# Nanobody edits against a Sphingomonadales ACT domain-containing protein

The target was an ACT domain-containing protein from Sphingomonadales.

Target sequence: MTDRITIEYTPNEGATLRLLGLIERRGFRITAISMAEAAGGRHAALTLDLSARGGARALDTLGLQLRRLSDVQWVGAAPRAQLGRHLGEAA

Starting nanobody, numbered sequentially rather than by an antibody scheme: QVQLVETGGGLVQAGGSLRLSCAASGNTSGIDRMGWYRQAPGKQRELVAAIDSDGSTLYADSVQGRFTISRDNAKNAVYLQMNSLTPEDTAVYFCNARVERGYSISANQPYWGQGTQVTVSS

This is the structural model for those sequences.
Amino acid sequence: MTDRITIEYTPNEGATLRLLGLIERRGFRITAISMAEAAGGRHAALTLDLSARGGARALDTLGLQLRRLSDVQWVGAAPRAQLGRHLGEAA
Amino acid sequence: QVQLVETGGGLVQAGGSLRLSCAASGNTSGIDRMGWYRQAPGKQRELVAAIDSDGSTLYADSVQGRFTISRDNAKNAVYLQMNSLTPEDTAVYFCNARVERGYSISANQPYWGQGTQVTVSS
Repeated sequence: MTDRITIEYTPNEGATLRLLGLIERRGFRITAISMAEAAGGRHAALTLDLSARGGARALDTLGLQLRRLSDVQWVGAAPRAQLGRHLGEAA
Repeated sequence: QVQLVETGGGLVQAGGSLRLSCAASGNTSGIDRMGWYRQAPGKQRELVAAIDSDGSTLYADSVQGRFTISRDNAKNAVYLQMNSLTPEDTAVYFCNARVERGYSISANQPYWGQGTQVTVSS
């Protein structure tokens, strides 16, 4: 199963690598990466496709671990499609 | 569940202005950021402007100084004043509400409006 998450963070020197390193050390395989900076490089959003054997609970544990990093401001789901009543209506 | 309704899009000549509005309804607790994204044909959706509940703002470099985001916390509404528009601003503009409800990633799911078209003719 592939999960898609977004991490919003301050892109201090080394921050992107610390995020990616933590994700891999926790056993997630990164299958896609996109990143966008804003505010003259003072803000970044990293969207990741992840595969792992642990399912939703492992992902929530990863989210907690990411939020402990001082660079990270927010971790949440990235909308691939809206869950539940999905009929291909995502924007 | 949060519902977002955008208004204010349309056709405008280059150099003109538009004001977009978005109102959130439903379970609005935990909204920590509201904002606007846009998507032009053949391009990926990009951040335009965002405003946090404490009033802090964030702008894409391409709109800095031309667009102003504001928020009415009592109405759970966000507004985008777009001045000095150029054809490169042509896109569908989507309202977004970012939610912080805990450590669970699934509880922090962002919500999106259906989009409003902005077309800037030269």

All structures and binding effects described here were predicted computationally, and none was measured in an experiment.

## 1. Histidine in place of Asn108

Histidine in place of Asn108, in the binder's CDR3, kept predicted affinity about the same. Like asparagine, it lay against target Trp74 and hydrogen-bonded to the backbone of target Val75, suggesting that either polar side chain could serve. Elsewhere, binder Gly102 gained a backbone hydrogen bond to target Arg67, while binder Ile105 lost its packing against target Gly76 and Ala77. The starting nanobody remained the working design.

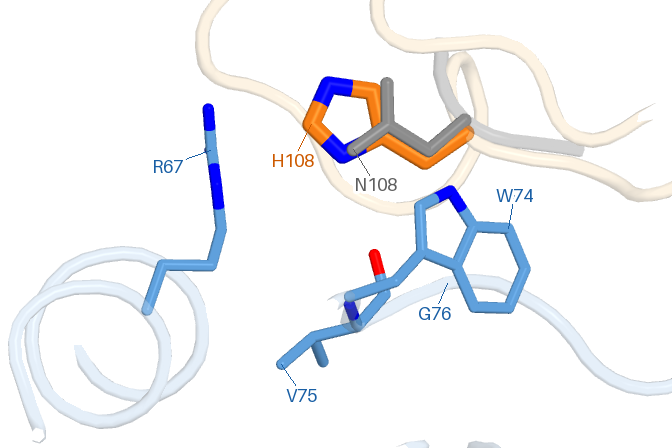
Histidine (orange) in place of Asn108 (gray), with target Arg67, Trp74, Val75 and Gly76 in blue. Each close-up shows one of several predicted models, with close polar atoms joined by dashes; only those that persist from model to model count as bonds in the text.

## 2. Threonine in place of Tyr103

Threonine in place of Tyr103, in CDR3, left the nanobody an about equally good binder in the prediction. The smaller residue still contacted target Leu64, so the aromatic ring seemed dispensable. The edit was not kept.

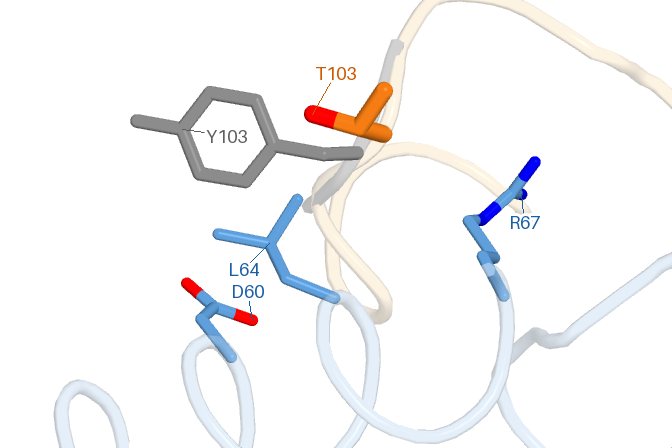
Threonine in place of Tyr103, with target Asp60, Leu64 and Arg67.

## 3. Tyrosines in place of Arg98 and Glu100

Taken together, tyrosines in place of Arg98 and Glu100 in CDR3 appeared to disfavor predicted binding. Binder Arg98 had formed a salt bridge with target Glu8 and rested against target Trp74, while binder Glu100 had paired with target Arg67. The candidate could not be placed reliably on the target and was dropped. Losing the charge pairs was a plausible cause, although the two edits were not separated.

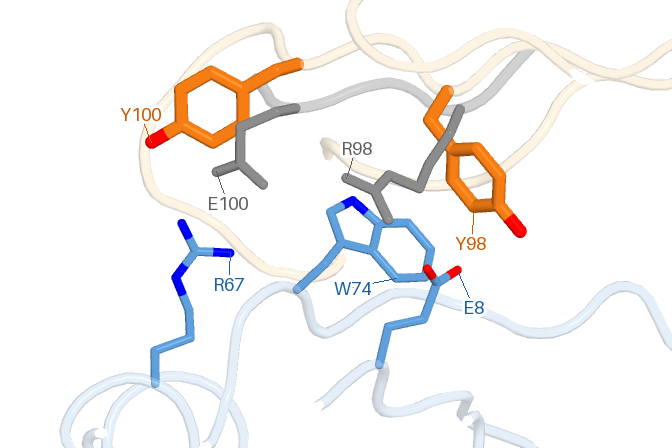
Tyrosines in place of Arg98 and Glu100, overlaid on the working design's pose, with target Glu8, Arg67 and Trp74.

## 4. Phenylalanine in place of Arg98

With phenylalanine in place of Arg98, the nanobody was predicted to bind more weakly, and the edit was discarded. No dependable bound structure emerged. A phenyl ring could in principle lie against target Trp74, but it could not replace the salt bridge to target Glu8, which pointed to a need for arginine's charge.

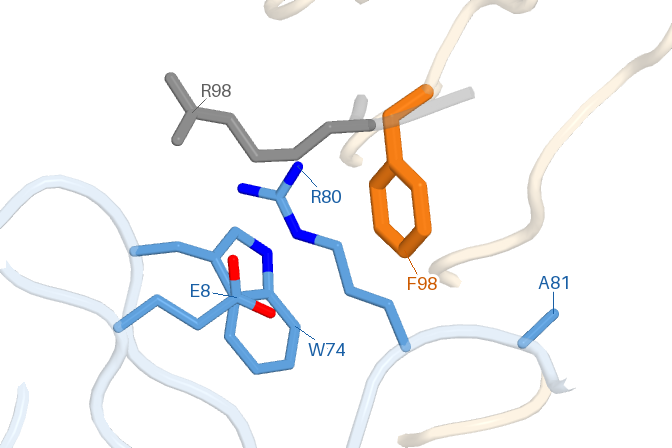
Phenylalanine in place of Arg98, with target Glu8, Trp74, Arg80 and Ala81.

## 5. Serine in place of Asp32

The candidate with serine in place of Asp32, in CDR1, bound worse in the prediction and was set aside. Aspartate had only grazed target Trp74, yet with serine the binder's position became uncertain. That slight contact did not explain the loss.

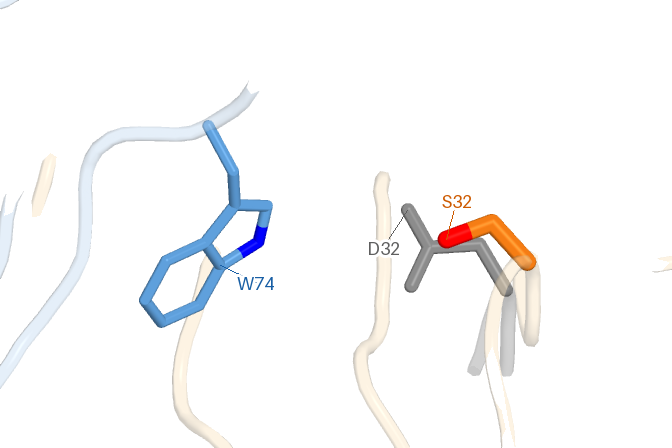
Serine in place of Asp32, with target Trp74.

## 6. Glutamate in place of Asn108

Glutamate in place of Asn108 lowered predicted affinity and was not retained. Asparagine had contacted target Trp74 and hydrogen-bonded to the backbone of target Val75, whereas this candidate had no well-defined binding mode. Asparagine and histidine can both donate a side-chain hydrogen bond. Charged glutamate cannot, which may explain the difference.

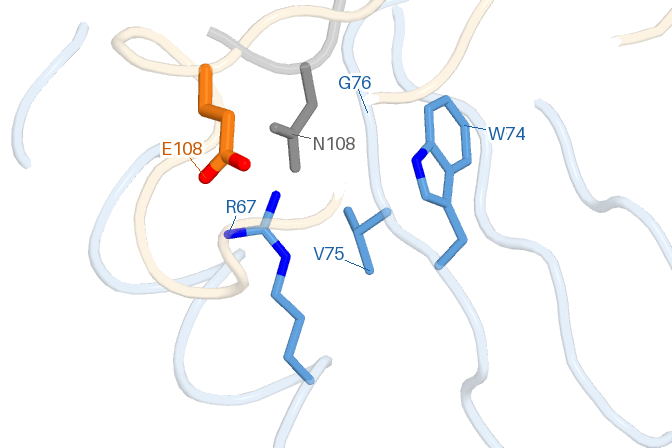
Glutamate in place of Asn108, with target Arg67, Trp74, Val75 and Gly76.

## 7. Methionine in place of Arg33, valine in place of Tyr103

Methionine in place of Arg33 in CDR1, with valine in place of Tyr103, left a weaker predicted binder. The original residues had supplied a salt bridge to target Glu8 and packing against target Leu64, respectively, and the new complex was too uncertain to interpret. Because position 103 had tolerated threonine, the lost charge was the likelier cause, though neither edit was isolated. Both were dropped.

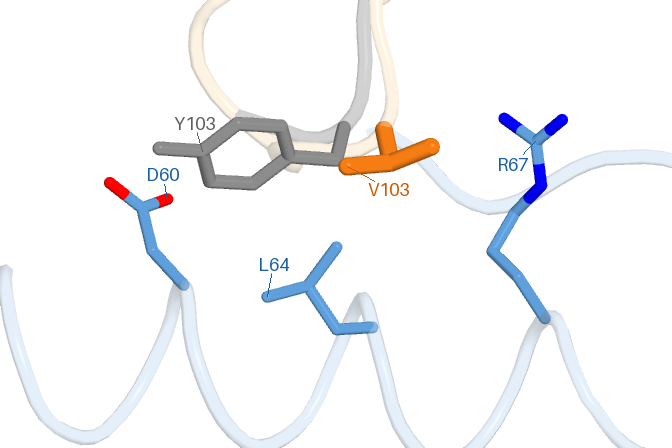
Valine in place of Tyr103, with target Asp60, Leu64 and Arg67.

## 8. Serine in place of Leu58

On its own, serine in place of Leu58, in CDR2, appeared to disfavor computed binding. Leucine had nestled against target Ala39 and His43, a patch that small, polar serine probably covered poorly. The candidate lacked a trustworthy placement and was not carried forward.

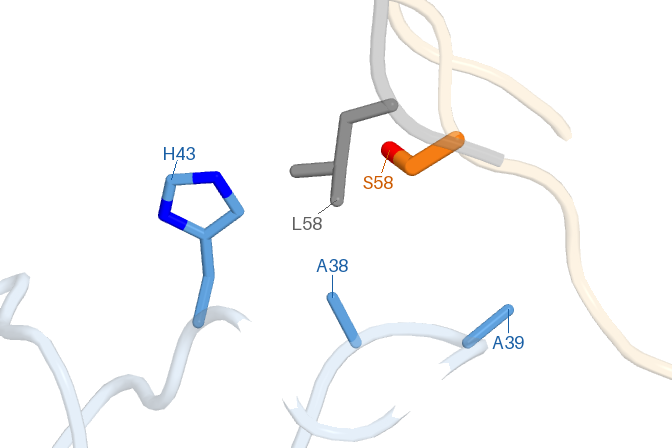
Serine in place of Leu58, with target Ala38, Ala39 and His43.

## 9. Glutamate in place of Arg98

With glutamate in place of Arg98, the nanobody was expected to bind more weakly. Where arginine had paired with target Glu8 and touched target Trp74, no new contacts could be assigned with confidence. Glutamate might repel Glu8, but neutral phenylalanine had also fared worse, so loss of the positive side chain was the simpler inference. Arg98 stayed.

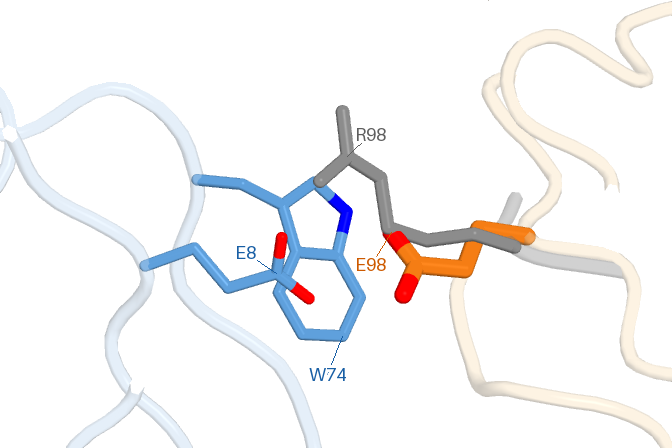
Glutamate in place of Arg98, overlaid on the working design's pose, with target Glu8 and Trp74.

## 10. Alanine in place of Val99, leucine in place of Asn108

The candidate with alanine in place of Val99 and leucine in place of Asn108, both in CDR3, was predicted to bind worse. Its bound arrangement was unresolved, and it was discarded. Val99 had hydrogen-bonded to target Trp74 through its backbone, which alanine could also offer, whereas leucine lacked a polar side chain to bond with target Val75. This suggested position 108 as the cause without excluding an effect of alanine on the loop.

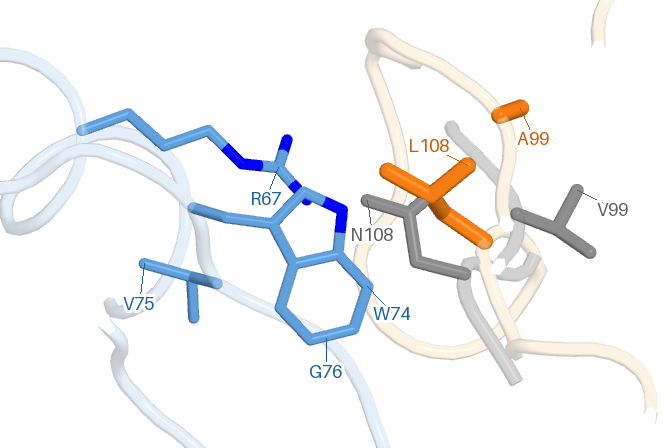
Leucine in place of Asn108 and alanine in place of Val99, with target Arg67, Trp74, Val75 and Gly76.

## 11. Asparagine in place of Arg33

Asparagine in place of Arg33 reduced computed affinity. The short, neutral amide could not reproduce arginine's salt bridge to target Glu8, and no reliable complex was obtained. This single edit supported the idea that Glu8 favored a positive partner from CDR1 as well as CDR3. Arg33 was retained.

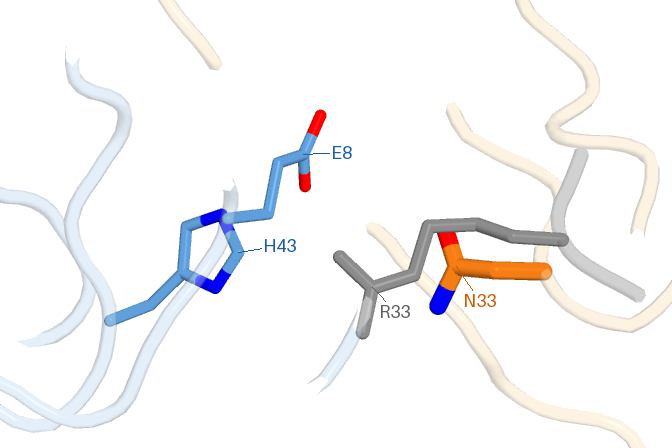
Asparagine in place of Arg33, with target Glu8 and His43.

## 12. Asparagine in place of Arg33, aspartate in place of Pro110

Asparagine in place of Arg33, with aspartate in place of Pro110 in CDR3, left the nanobody a weaker binder in the prediction. Arginine had paired with target Glu8 and proline had lain against target Trp74 and Pro79, but this candidate's orientation was unclear. Since the edit at position 33 was unfavorable alone, aspartate's share could not be judged. Neither edit was kept.

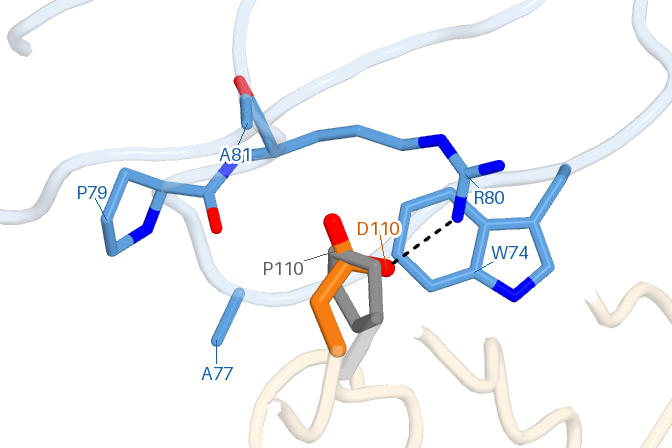
Aspartate in place of Pro110, with target Trp74, Ala77, Pro79, Arg80 and Ala81.

## 13. Methionine in place of Tyr103

Taken alone, methionine in place of Tyr103 appeared neutral for predicted binding. It met target Leu64 as tyrosine and threonine had, suggesting that this contact was insensitive to side-chain shape. The working design was unchanged.

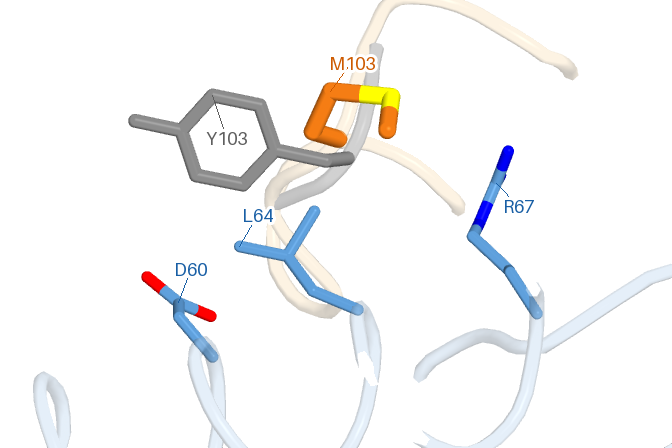
Methionine in place of Tyr103, with target Asp60, Leu64 and Arg67.

## 14. Glycine in place of Arg33, isoleucine in place of Leu58

With glycine in place of Arg33 and isoleucine in place of Leu58, the modelled nanobody bound more weakly. It had no clear position on the target and was rejected. Glycine removed the side chain that paired with target Glu8, which may have been enough to account for the result. Whether isoleucine could preserve leucine's fit against target Ala39 and His43 remained unknown.

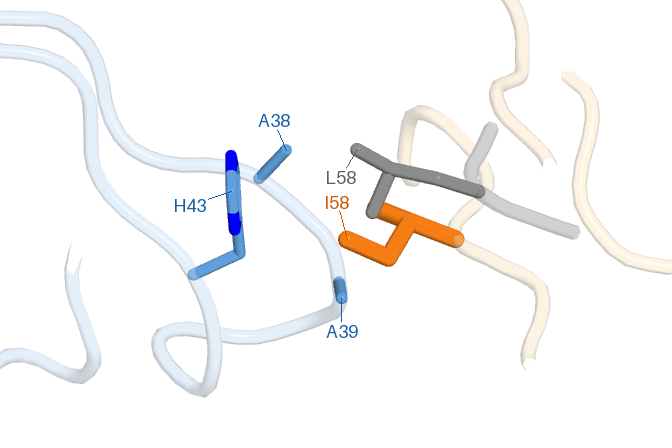
Isoleucine in place of Leu58, with target Ala38, Ala39 and His43.

## 15. Asparagine in place of Ser56, phenylalanine in place of Pro110

The candidate with asparagine in place of Ser56, in CDR2, and phenylalanine in place of Pro110 was predicted to bind better and became the working design. Phenylalanine kept proline's contacts with target Trp74 and Pro79 and also reached target Glu8, although binder Leu58 lost touch with target Ala39. Position 56 made no consistent target contact before or after. The larger ring was therefore the likelier source of the gain, but it was not tested alone.

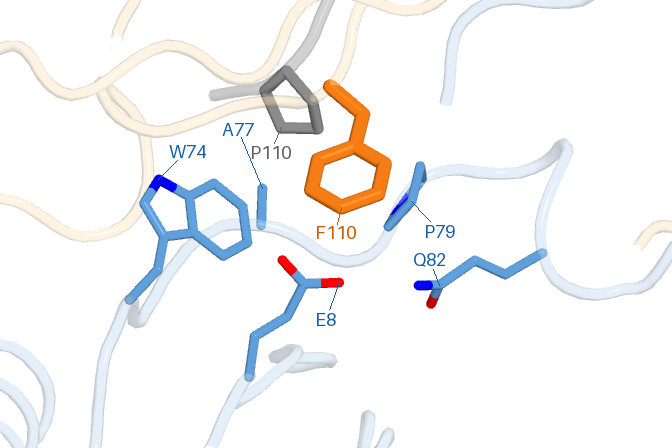
Phenylalanine in place of Pro110, with target Glu8, Trp74, Ala77, Pro79 and Gln82.

## 16. Proline in place of Arg98, aspartate in place of Gly102

Proline in place of Arg98 and aspartate in place of Gly102, both in CDR3, lowered predicted affinity sharply. Arg98 had engaged target Glu8 and Trp74, and the Gly102 backbone had hydrogen-bonded to target Arg67. The candidate gave no credible bound geometry and was dropped. Besides removing a salt bridge, adding a proline and replacing a glycine may each have restricted the loop's shape.

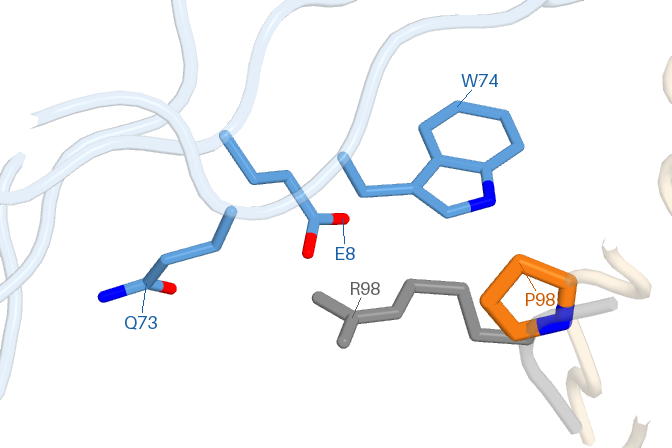
Proline in place of Arg98, with target Glu8, Gln73 and Trp74.

## 17. Histidine in place of Phe110

Histidine in place of Phe110 left a far stronger predicted binder, which became the working design. Histidine still lay against target Trp74 and no longer against target Pro79, but it hydrogen-bonded to target Glu8, which phenylalanine had merely touched. A polar ring plausibly suited a site bordered by both an aromatic and an acidic residue.

The binder also shifted on the target, which may have contributed. Its Leu58 regained contact with target Ala39, its Tyr103 gained a backbone hydrogen bond to target Arg67, and its framework Asp61 lost a hydrogen bond to the backbone of target Gly40.

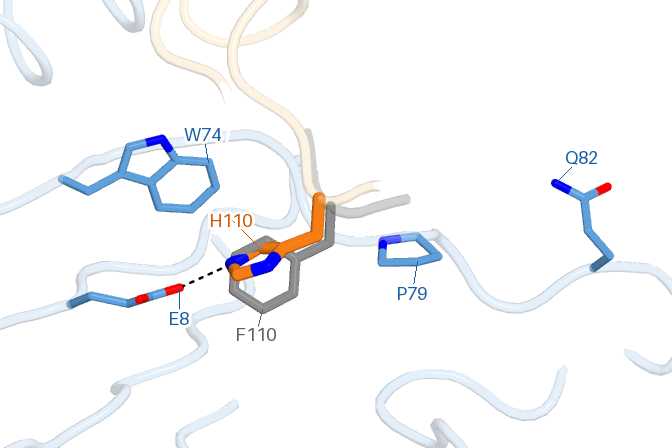
Histidine in place of Phe110, with target Glu8, Trp74, Pro79 and Gln82.

## 18. Asparagine in place of Asp32, glycine in place of Tyr103

Together, asparagine in place of Asp32 and glycine in place of Tyr103 appeared to favor predicted binding, and both were kept. Whereas aspartate had only brushed target Trp74, asparagine hydrogen-bonded to the backbone of target Gln73, consistent with its amide acting as a donor. Tyrosine had rested against target Asp60 and Leu64 and made a backbone hydrogen bond to target Arg67, while glycine only skimmed the first two. Binder Gly102 also lost its bond to Arg67, but binder Glu100 gained packing against that residue. Either the new hydrogen bond or a more flexible loop could have produced the gain.

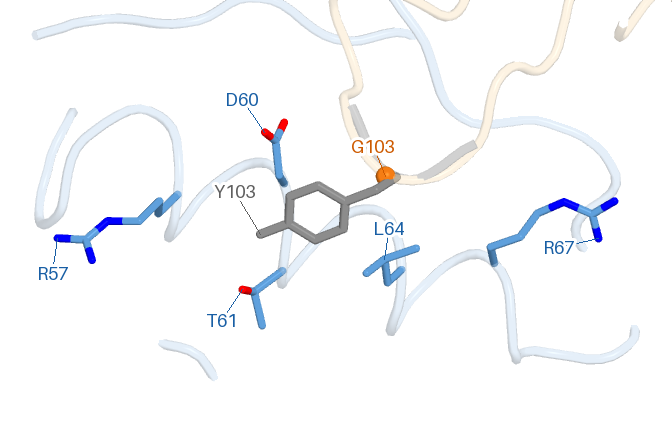
Glycine in place of Tyr103, with target Arg57, Asp60, Thr61, Leu64 and Arg67.

## Final design and target preferences

Candidate 18 was the best overall, with a confidently modelled interface and far better predicted binding than the starting nanobody. It differed from the start by Asn32, Asn56, Gly103 and His110.

Final sequence: QVQLVETGGGLVQAGGSLRLSCAASGNTSGINRMGWYRQAPGKQRELVAAIDSDGNTLYADSVQGRFTISRDNAKNAVYLQMNSLTPEDTAVYFCNARVERGGSISANQHYWGQGTQVTVSS

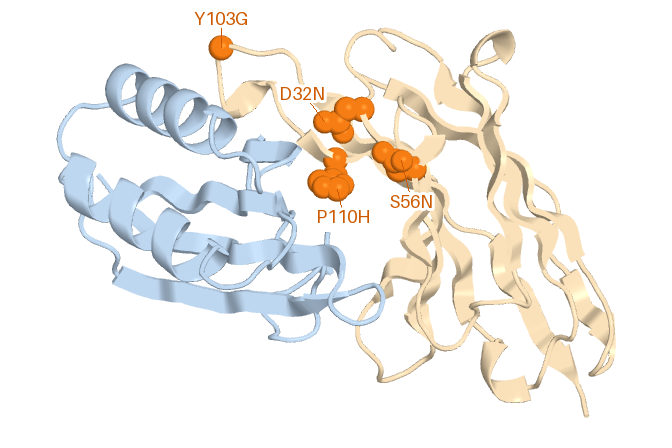
The final complex, with the target in pale blue, the binder in pale orange and side chains that differ from the start as orange spheres.

The predictions favored surrounding target Glu8 with positive charges and hydrogen-bond donors: arginines at binder positions 33 and 98, and histidine at 110. Along the target strand from Gln73 to Ala77, they favored packing against Trp74 combined with hydrogen bonds to the backbone. Asparagine or histidine served at binder position 108, the Val99 backbone bonded to Trp74, and asparagine at 32 possibly helped.

Binder Leu58 covered target Ala39 and His43, where a hydrophobic side chain seemed preferred, and binder Glu100 paired with target Arg67. Binder Ile105 sat among target Ile5, Leu59, Gly63 and Val75, but was never varied. Position 103 accepted quite different residues.

The predictions argued against replacing either arginine, and against glutamate at 108 or serine at 32 or 58.